The target was a glutaredoxin family protein from an unclassified Pseudoalteromonas, possibly a single domain of it. Its binding site was a mostly helical surface, with a hydrophobic patch bordered by lysines and other polar residues.

Target sequence: MSNLESSLRVELFYKEYCPFCKMVVKYINHQELNVELRETSLVSEYNEELVKEGGKKQVPCLKIIQAGNKTKWLYESMDIITYLKKHAAKLKLVE

Starting minibinder, 63 residues: RERAAEFLEEFLEFLSREDLEEIKEIAEEFLERGADGDDDEEADGNYEFMKFFYELIKRKLES

Modelled complex:
């Protein structure tokens, strides 16, 4: 149970044909980060969640799920990459 | 803004030539739509940022 605070979960809402989204996705892949990818143009359910819960239909957007059901929505590709870089150790897909 | 440029240059070092080509093509489409006055993209800062990033990508590919 104590691992909940050390087990950071992040989900990326993105679109395949968005250059800002590609920046984030390429970074995630090169750094081998455990990020769940949610393509909003293919799955309307993801787009609906982004708008209703996140407040904007803008992508890329990082949904940050922290301990205690604390959810943050981070917009802007550079801010997202900065966040992922800062927290990479917690997000690494380790062997 | 200088941190943004430094960040992007460092970021580009991670990408393969194939990745750079892919992003370049998508960036061109994004900028072309904005140049047509399409208001689907409300963030003017995103357009200017992508223009800058696109120029960096081109420089990297031509190096």
């Amino acid at each position: 149970m104590s691992n909940l605070e050390s087990s950071l979960r992040v989900e990326l809402f993105y679109k395949e044909y968005c250059p800002f989204c590609k920046m984030v996705v390429k970074y995630i892949n090169h750094q081998e980060l455990n990020v769940e990818l949610r393509e909003t143009s293919l799955v309307s359910e993801y787009n609906e969640e982004l708008v209703k819960e996140g407040g904007k239909k803008q992508v890329p957007c990082l949904k940050i799920i922290q301990a205690g059901n604390k959810t943050k929505w981070l917009y802007e590709s550079m801010d997202i990459i900065t966040y992922l870089k800062k927290h990479a150790a917690k997000l690494k897909l380790v062997e | 803004r200088e941190r943004a440029a430094e960040f992007l240059e460092e970021f580009l070092e991670f990408l393969s030539r194939e990745d750079l080509e892919e992003i370049k093509e998508i960036a061109e489409e994004f900028l072309e739509r904005g140049a047509d006055g399409d208001d689907d993209e409300e963030a003017d800062g995103n357009y200017e940022f992508m223009k800058f990033f696109y120029e960096l990508i081109k420089r990297k590919l031509e190096s």

No affinities or structures were measured, so every outcome and contact described here is a prediction.

The starting binder used three helices. On helix 1, A4, F7 and F11 together covered target M23, Y27, M78 and I81, while E10 formed a salt bridge with target K85. On helix 2, D19 and E22 paired with target lysines, I26 lay against target P19 and K22, and F30 against P19 and F20. Helix 3 brought N46, F49, M50 and F53 to the area around target F20 and M23. Each variant was made from the current lead, meaning the best design up to that point, and compared with it.

F7V/E22K was predicted to bind about as well as the starting design, which remained the current lead. The smaller valine on helix 1 still reached target M78 and I81. On helix 2, reversing the charge removed the salt bridges from E22 to target K22 and K26. The binder shifted, bringing its F14, I23 and A27 against target Y27, M23 and P19, respectively, and this new packing may have offset the loss.

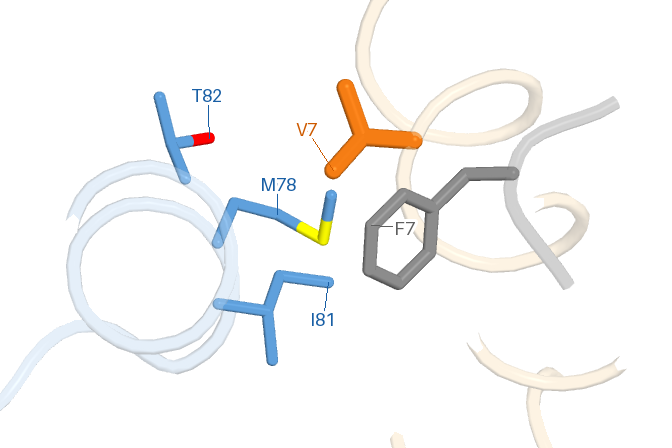
Binder edit F7V beside target M78, I81 and T82, with the old side chain in gray, the new one in orange and target residues in blue. Here and below, any dashes link polar atoms that lie close in one sampled model; the text goes by what most predictions agree on, which may be fewer bonds.

I23F/E42A gave a better predicted binder and became the current lead, so both edits were carried forward. On helix 2, I23 had only grazed target K22 and K26, whereas the phenylalanine packed against both and against M23. Its ring probably filled space between the methionine and the nonpolar stems of the lysines. Loop position 42 had no stable target contact in either form. Elsewhere, binder R3 gained a salt bridge to target D79, while binder E22 lost its bridge to K22.

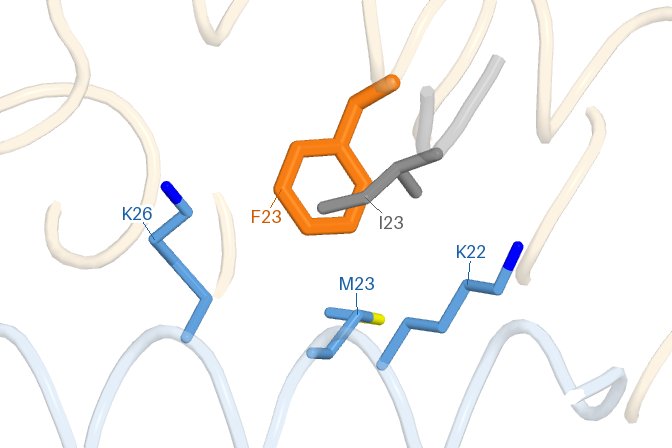
Binder edit I23F with target K22, M23 and K26.

E13D/F49H was predicted to bind far worse than the current lead. On helix 3, F49 had rested on target F20 and M23, but histidine kept only F20. The binder moved, and its F30 lost contact with F20. Since position 13 on helix 1 never engaged the target steadily, the likelier cause was a smaller, more polar ring on a hydrophobic surface.

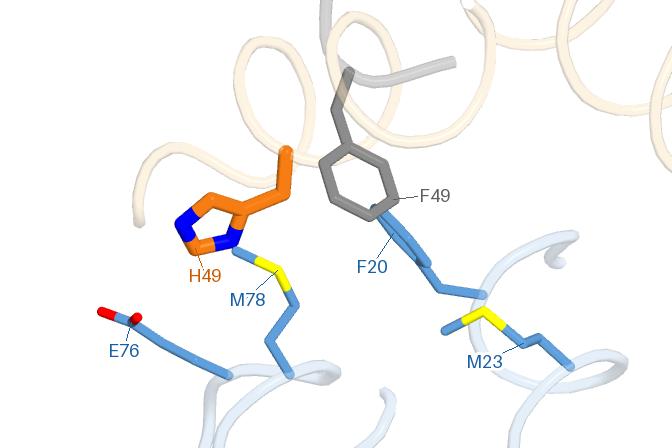
Binder edit F49H with target F20, M23, E76 and M78.

F49H/F53L was a far poorer predicted binder. Histidine again held target F20 without M23, and one helical turn away, leucine gave up the packing of F53 on M23 and merely brushed F20. In the shifted pose, binder L15 and F23 also left target K26 and K22, respectively. Helix 3 appeared to need its hold on the target methionine.

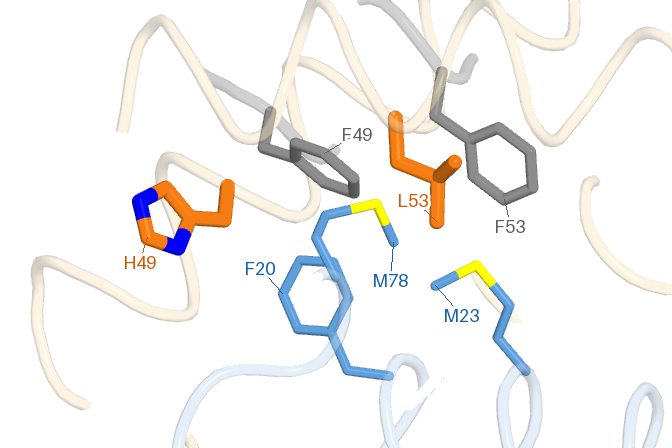
Binder edits F49H/F53L with target F20, M23 and M78.

With F7L/F14N, both on helix 1, the design was predicted to bind worse. Leucine retained target M78 and I81 and added T82. F14 had lain against target K26, Y27 and H30, whereas asparagine offered only a backbone hydrogen bond to H30. The lost nonpolar packing was a plausible cause, although the salt bridge from binder R3 to target D79 also disappeared.

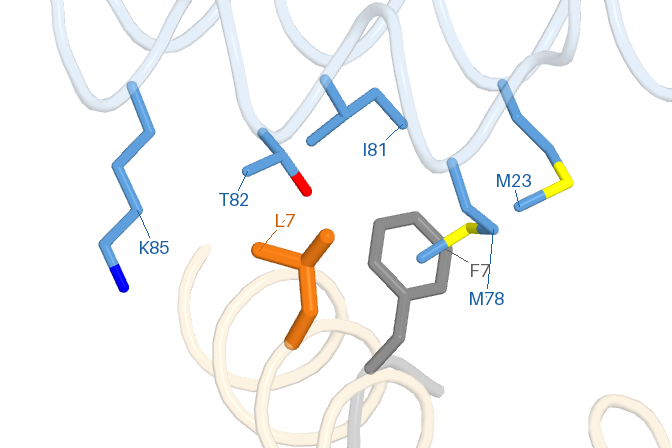
Binder edit F7L with target M23, M78, I81, T82 and K85.

R3Y/F30M produced a much poorer predicted binder. R3, near the start of helix 1, had packed against target M78 and paired with D79, while F30 on helix 2 had covered target P19 and F20. Neither replacement made a lasting contact, and the pose changed. A charge pair and ring packing were lost together, so their separate costs were unknown.

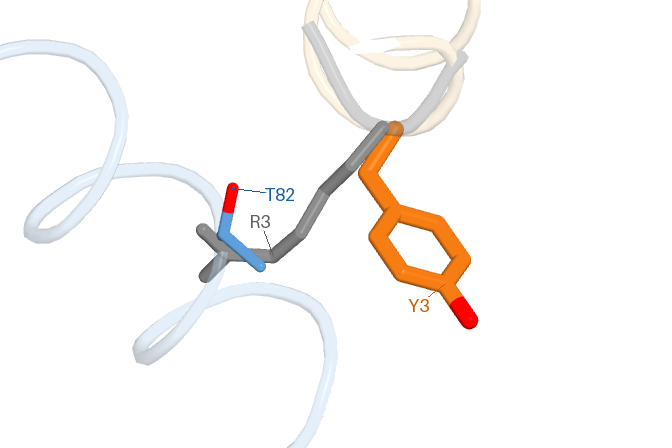
Binder edit R3Y near target T82, with the old binder superimposed on the new pose.

F14H/F53Y was predicted to bind much worse. In the current lead, F14 had contacted target K26, Y27 and H30, and F53 had contacted target M23. The variant could not be placed reliably on the target, leaving no new contacts to interpret. Both edits added polar groups to packing positions, where burial may have been costly.

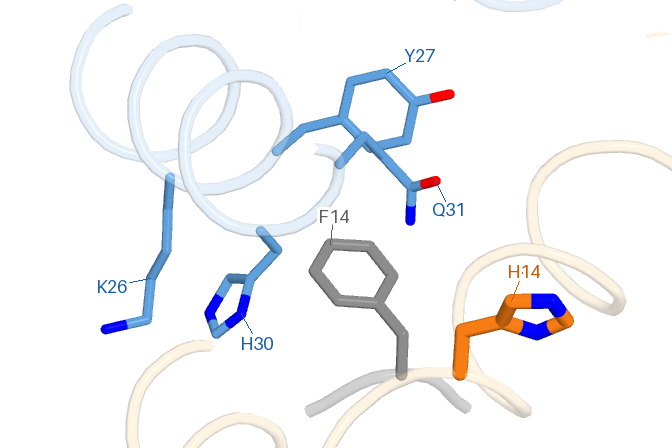
Binder edit F14H with target K26, Y27, H30 and Q31.

F49W/F53A made the design a far poorer predicted binder. Tryptophan touched target F20 but, despite its size, did not keep M23, and alanine lost the contact that F53 had made with that same methionine. The binder repositioned, with its F7 leaving target I81. Extra bulk at one helix 3 position apparently could not replace a ring removed from the other.

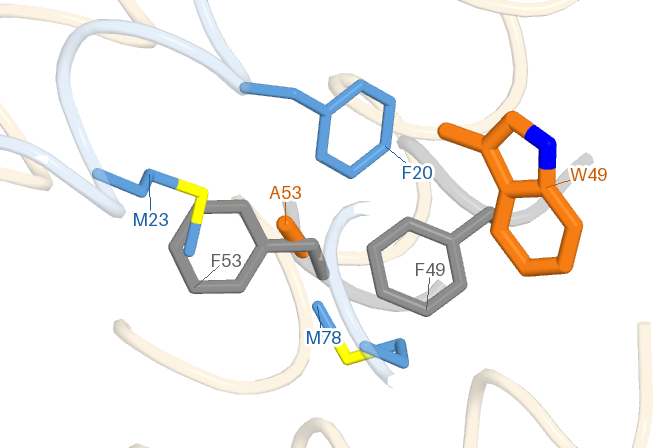
Binder edits F49W/F53A with target F20, M23 and M78.

The A4M/D19K variant was predicted to bind far worse, and no dependable bound arrangement emerged. A4 on helix 1 had only skimmed target M78, while D19 on helix 2 had packed and formed a salt bridge with target K26. A lysine facing that lysine could have been repelled, and methionine could have crowded helix 1, but there were no new contacts to confirm either idea.

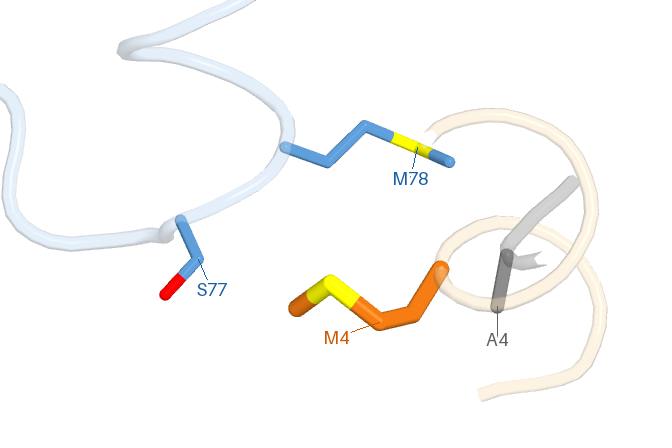
Binder edit A4M with target S77 and M78.

F7I/F30M was a much poorer predicted binder. At position 7, isoleucine kept target M78 but exchanged I81 for T82, and binder F11 lost I81 too. Methionine at position 30 still reached target P19 and F20, though a flexible chain may have covered them less well than a flat ring. The withdrawal of helix 1 from I81 and the loss of its salt bridge to target D79 may also have contributed.

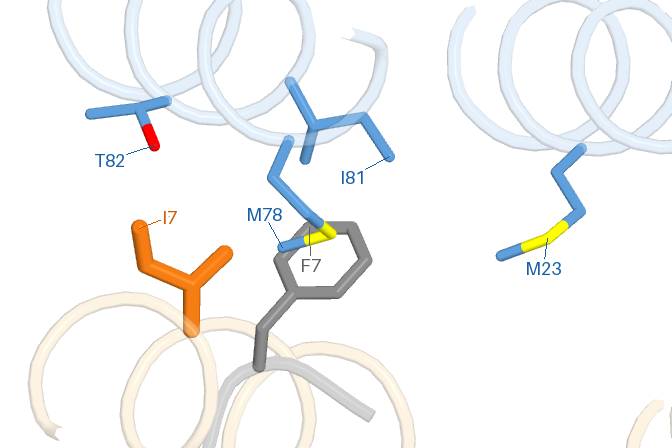
Binder edit F7I with target M23, M78, I81 and T82.

With F30L/F49M, the design was predicted to bind far worse. Leucine on helix 2 kept target P19 but lost F20, and methionine on helix 3 kept F20 but lost target M23. Both replacements were nonpolar, which suggested that hydrophobicity alone was insufficient here and that the size and shape of one or both rings mattered.

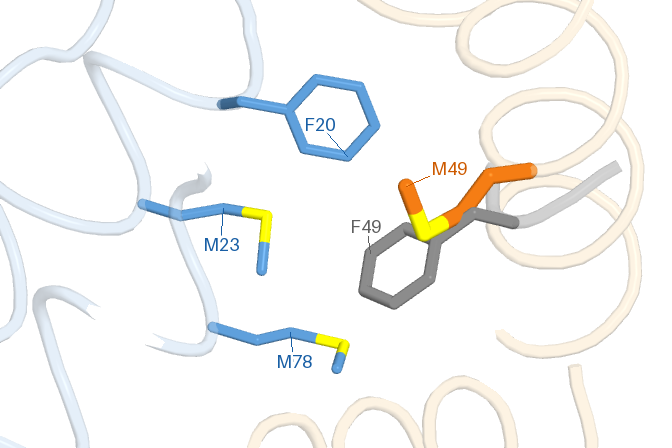
Binder edit F49M with target F20, M23 and M78.

F7E/F23W yielded a far poorer predicted binder. Glutamate abandoned the packing of F7 against target M78 and I81 and placed a negative charge near target D79. Tryptophan on helix 2 stayed on target K22 and M23 while trading K26 for P19. Lost packing and charge repulsion at position 7 offered the simplest explanation, though the tryptophan's effect could not be separated.

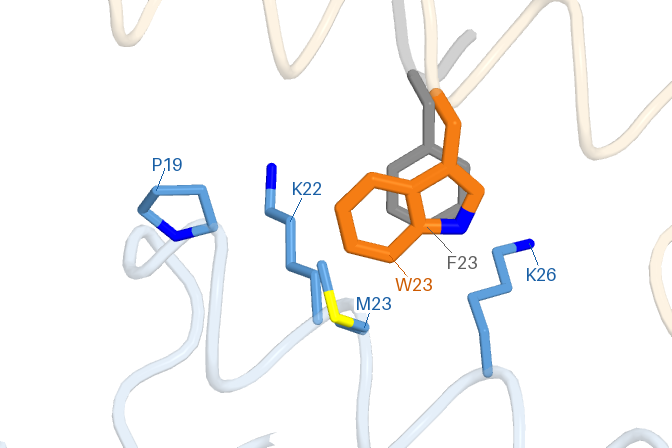
Binder edit F23W with target P19, K22, M23 and K26.

L15F/F30M was predicted to bind worse. In the loop after helix 1, phenylalanine kept the leucine's contact with target K26 and added Y27, but methionine at position 30 held target P19 without F20. The binder settled differently, its F11 leaving target M23 and its F23 leaving target K22. The gain at the edge of the site seemed too small to repay these losses.

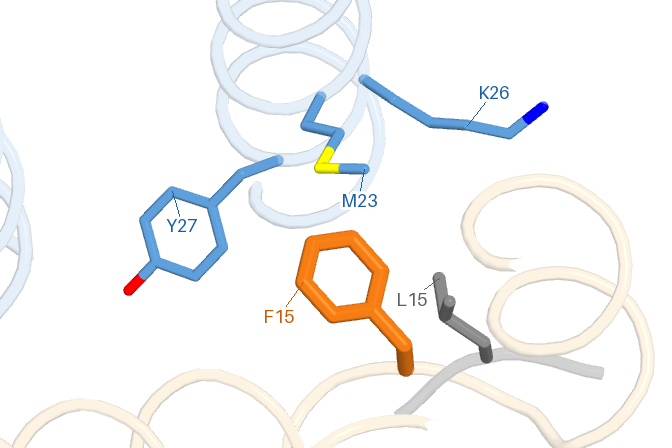
Binder edit L15F with target M23, K26 and Y27.

R1S/N46D was predicted to bind better and became the current lead, adding both edits to I23F/E42A. Position 1 made no persistent target contact before or after. On helix 3, aspartate packed against target F20 as asparagine had, and nearby binder M50 gained target P19. The aspartate also sat close to target E76, a normally unfavorable pairing of like charges, so the contacts did not clearly explain the improvement.

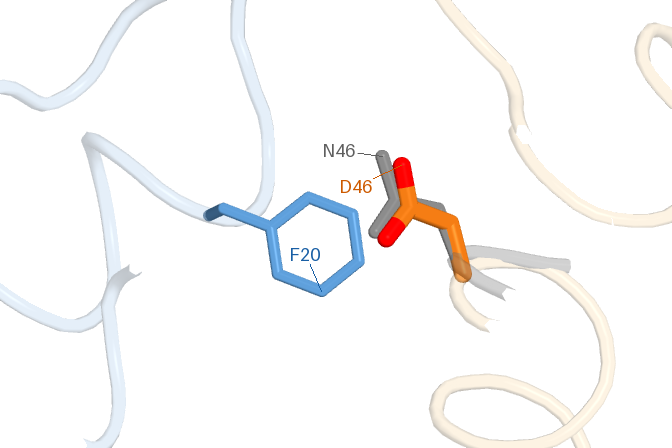
Binder edit N46D with target F20.

F49M/F53L was a poorer predicted binder than the new current lead. Methionine at position 49 retained target F20 but not M23, and leucine at position 53 only just reached M23, where phenylalanine had packed. With the rest of the interface intact, the result pointed again to the value of covering that methionine with the rings of helix 3.

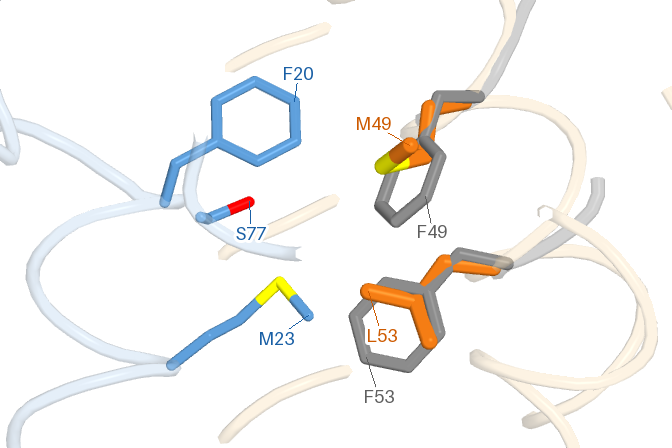
Binder edits F49M/F53L with target F20, M23 and S77.

R3I/M50Q was predicted to bind much worse. Isoleucine lost both the arginine's packing on target M78 and its salt bridge to D79. On helix 3, M50 had covered target P19 and F20, whereas the polar glutamine made only glancing contact with F20. Binder F7 also moved off M78 and onto target Y27 and K85, so both helices probably fitted the hydrophobic patch less well.

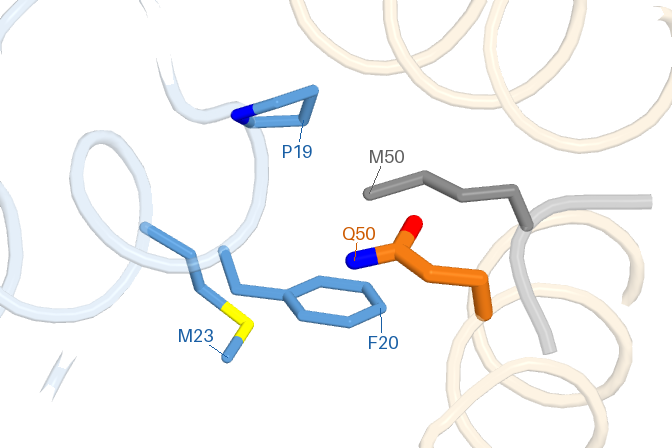
Binder edit M50Q with target P19, F20 and M23.

M50L/F53G gave a far poorer predicted binder. Leucine kept target P19 but lost F20, and glycine had no side chain to put against target M23. The pose shifted, and helix 1 lost packing as well, including that of binder F11 on target I81. Besides removing a ring, glycine may have made helix 3 less stable.

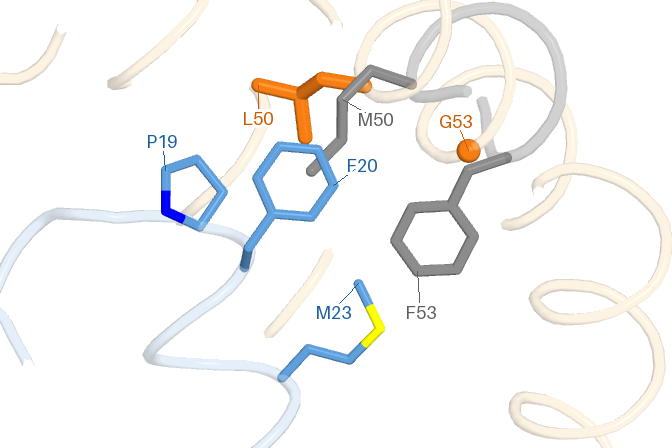
Binder edits M50L/F53G with target P19, F20 and M23.

The F14Y/F23D variant was predicted to bind far worse. Tyrosine only grazed target H30 and Q31, in place of the packing of F14 on K26, Y27 and H30. Aspartate at position 23 lost target K22 and M23 but formed a salt bridge with K26, as did binder E22, while binder D19 lost its own. The rearranged charge pairs apparently could not make up for the missing nonpolar contact.

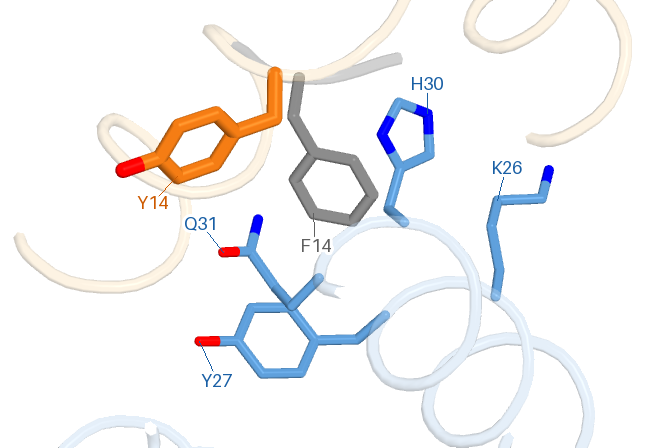
Binder edit F14Y with target K26, Y27, H30 and Q31.

F14M/A43S was a better predicted binder and became the current lead. Methionine preserved the packing against target K26, Y27 and H30, and its residue added a backbone hydrogen bond to H30. Asparagine had made such a bond in a poorer variant, so keeping nonpolar packing alongside it may have mattered. Loop position 43 had no stable target contact either way, though an indirect contribution from serine remained possible.

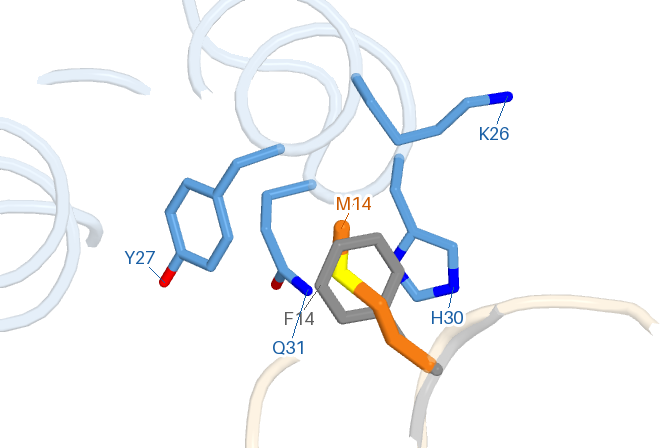
Binder edit F14M with target K26, Y27, H30 and Q31.

That variant was the best design overall. It carried R1S/F14M/I23F/E42A/A43S/N46D, had a confidently modelled interface, and was predicted to bind far better than the starting design.

Final sequence: SERAAEFLEEFLEMLSREDLEEFKEIAEEFLERGADGDDDEASDGDYEFMKFFYELIKRKLES

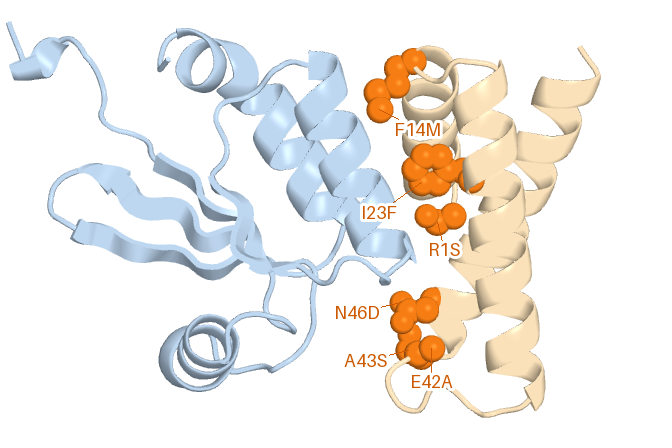
The whole final complex, with the target in pale blue, the binder in pale orange and side chains that differ from the start as orange spheres.

Overall, the predictions favored broad nonpolar coverage of target P19, F20, M23, M78 and I81, though the paired edits left each position's preference an inference. Binder F30 and M50 covered P19 and F20, F49 spanned F20 and M23, and F53 rested on M23. Every variant that replaced one of these was predicted to bind worse, even with another hydrophobic residue. On helix 1, F7 covered target M78 and I81, and F11 reached M23, K26 and I81. Position 7 tolerated valine in one pairing.

Around target K22, K26, Y27 and H30, the predictions favored phenylalanine at binder position 23 and methionine at 14, with L15 and I26 packing alongside. Complementary charges bordered the best interface, with binder R3, E10 and D19 meeting target D79, K85 and K26, respectively. Binder D46 was accepted against target F20 despite a nearby acid. The changes to avoid, by these predictions, were shrinking or removing the rings over target F20 and M23, putting more polar side chains at binder positions 7, 14, 23, 49, 50 or 53, giving up binder R3, and placing a like charge beside target K26 or D79.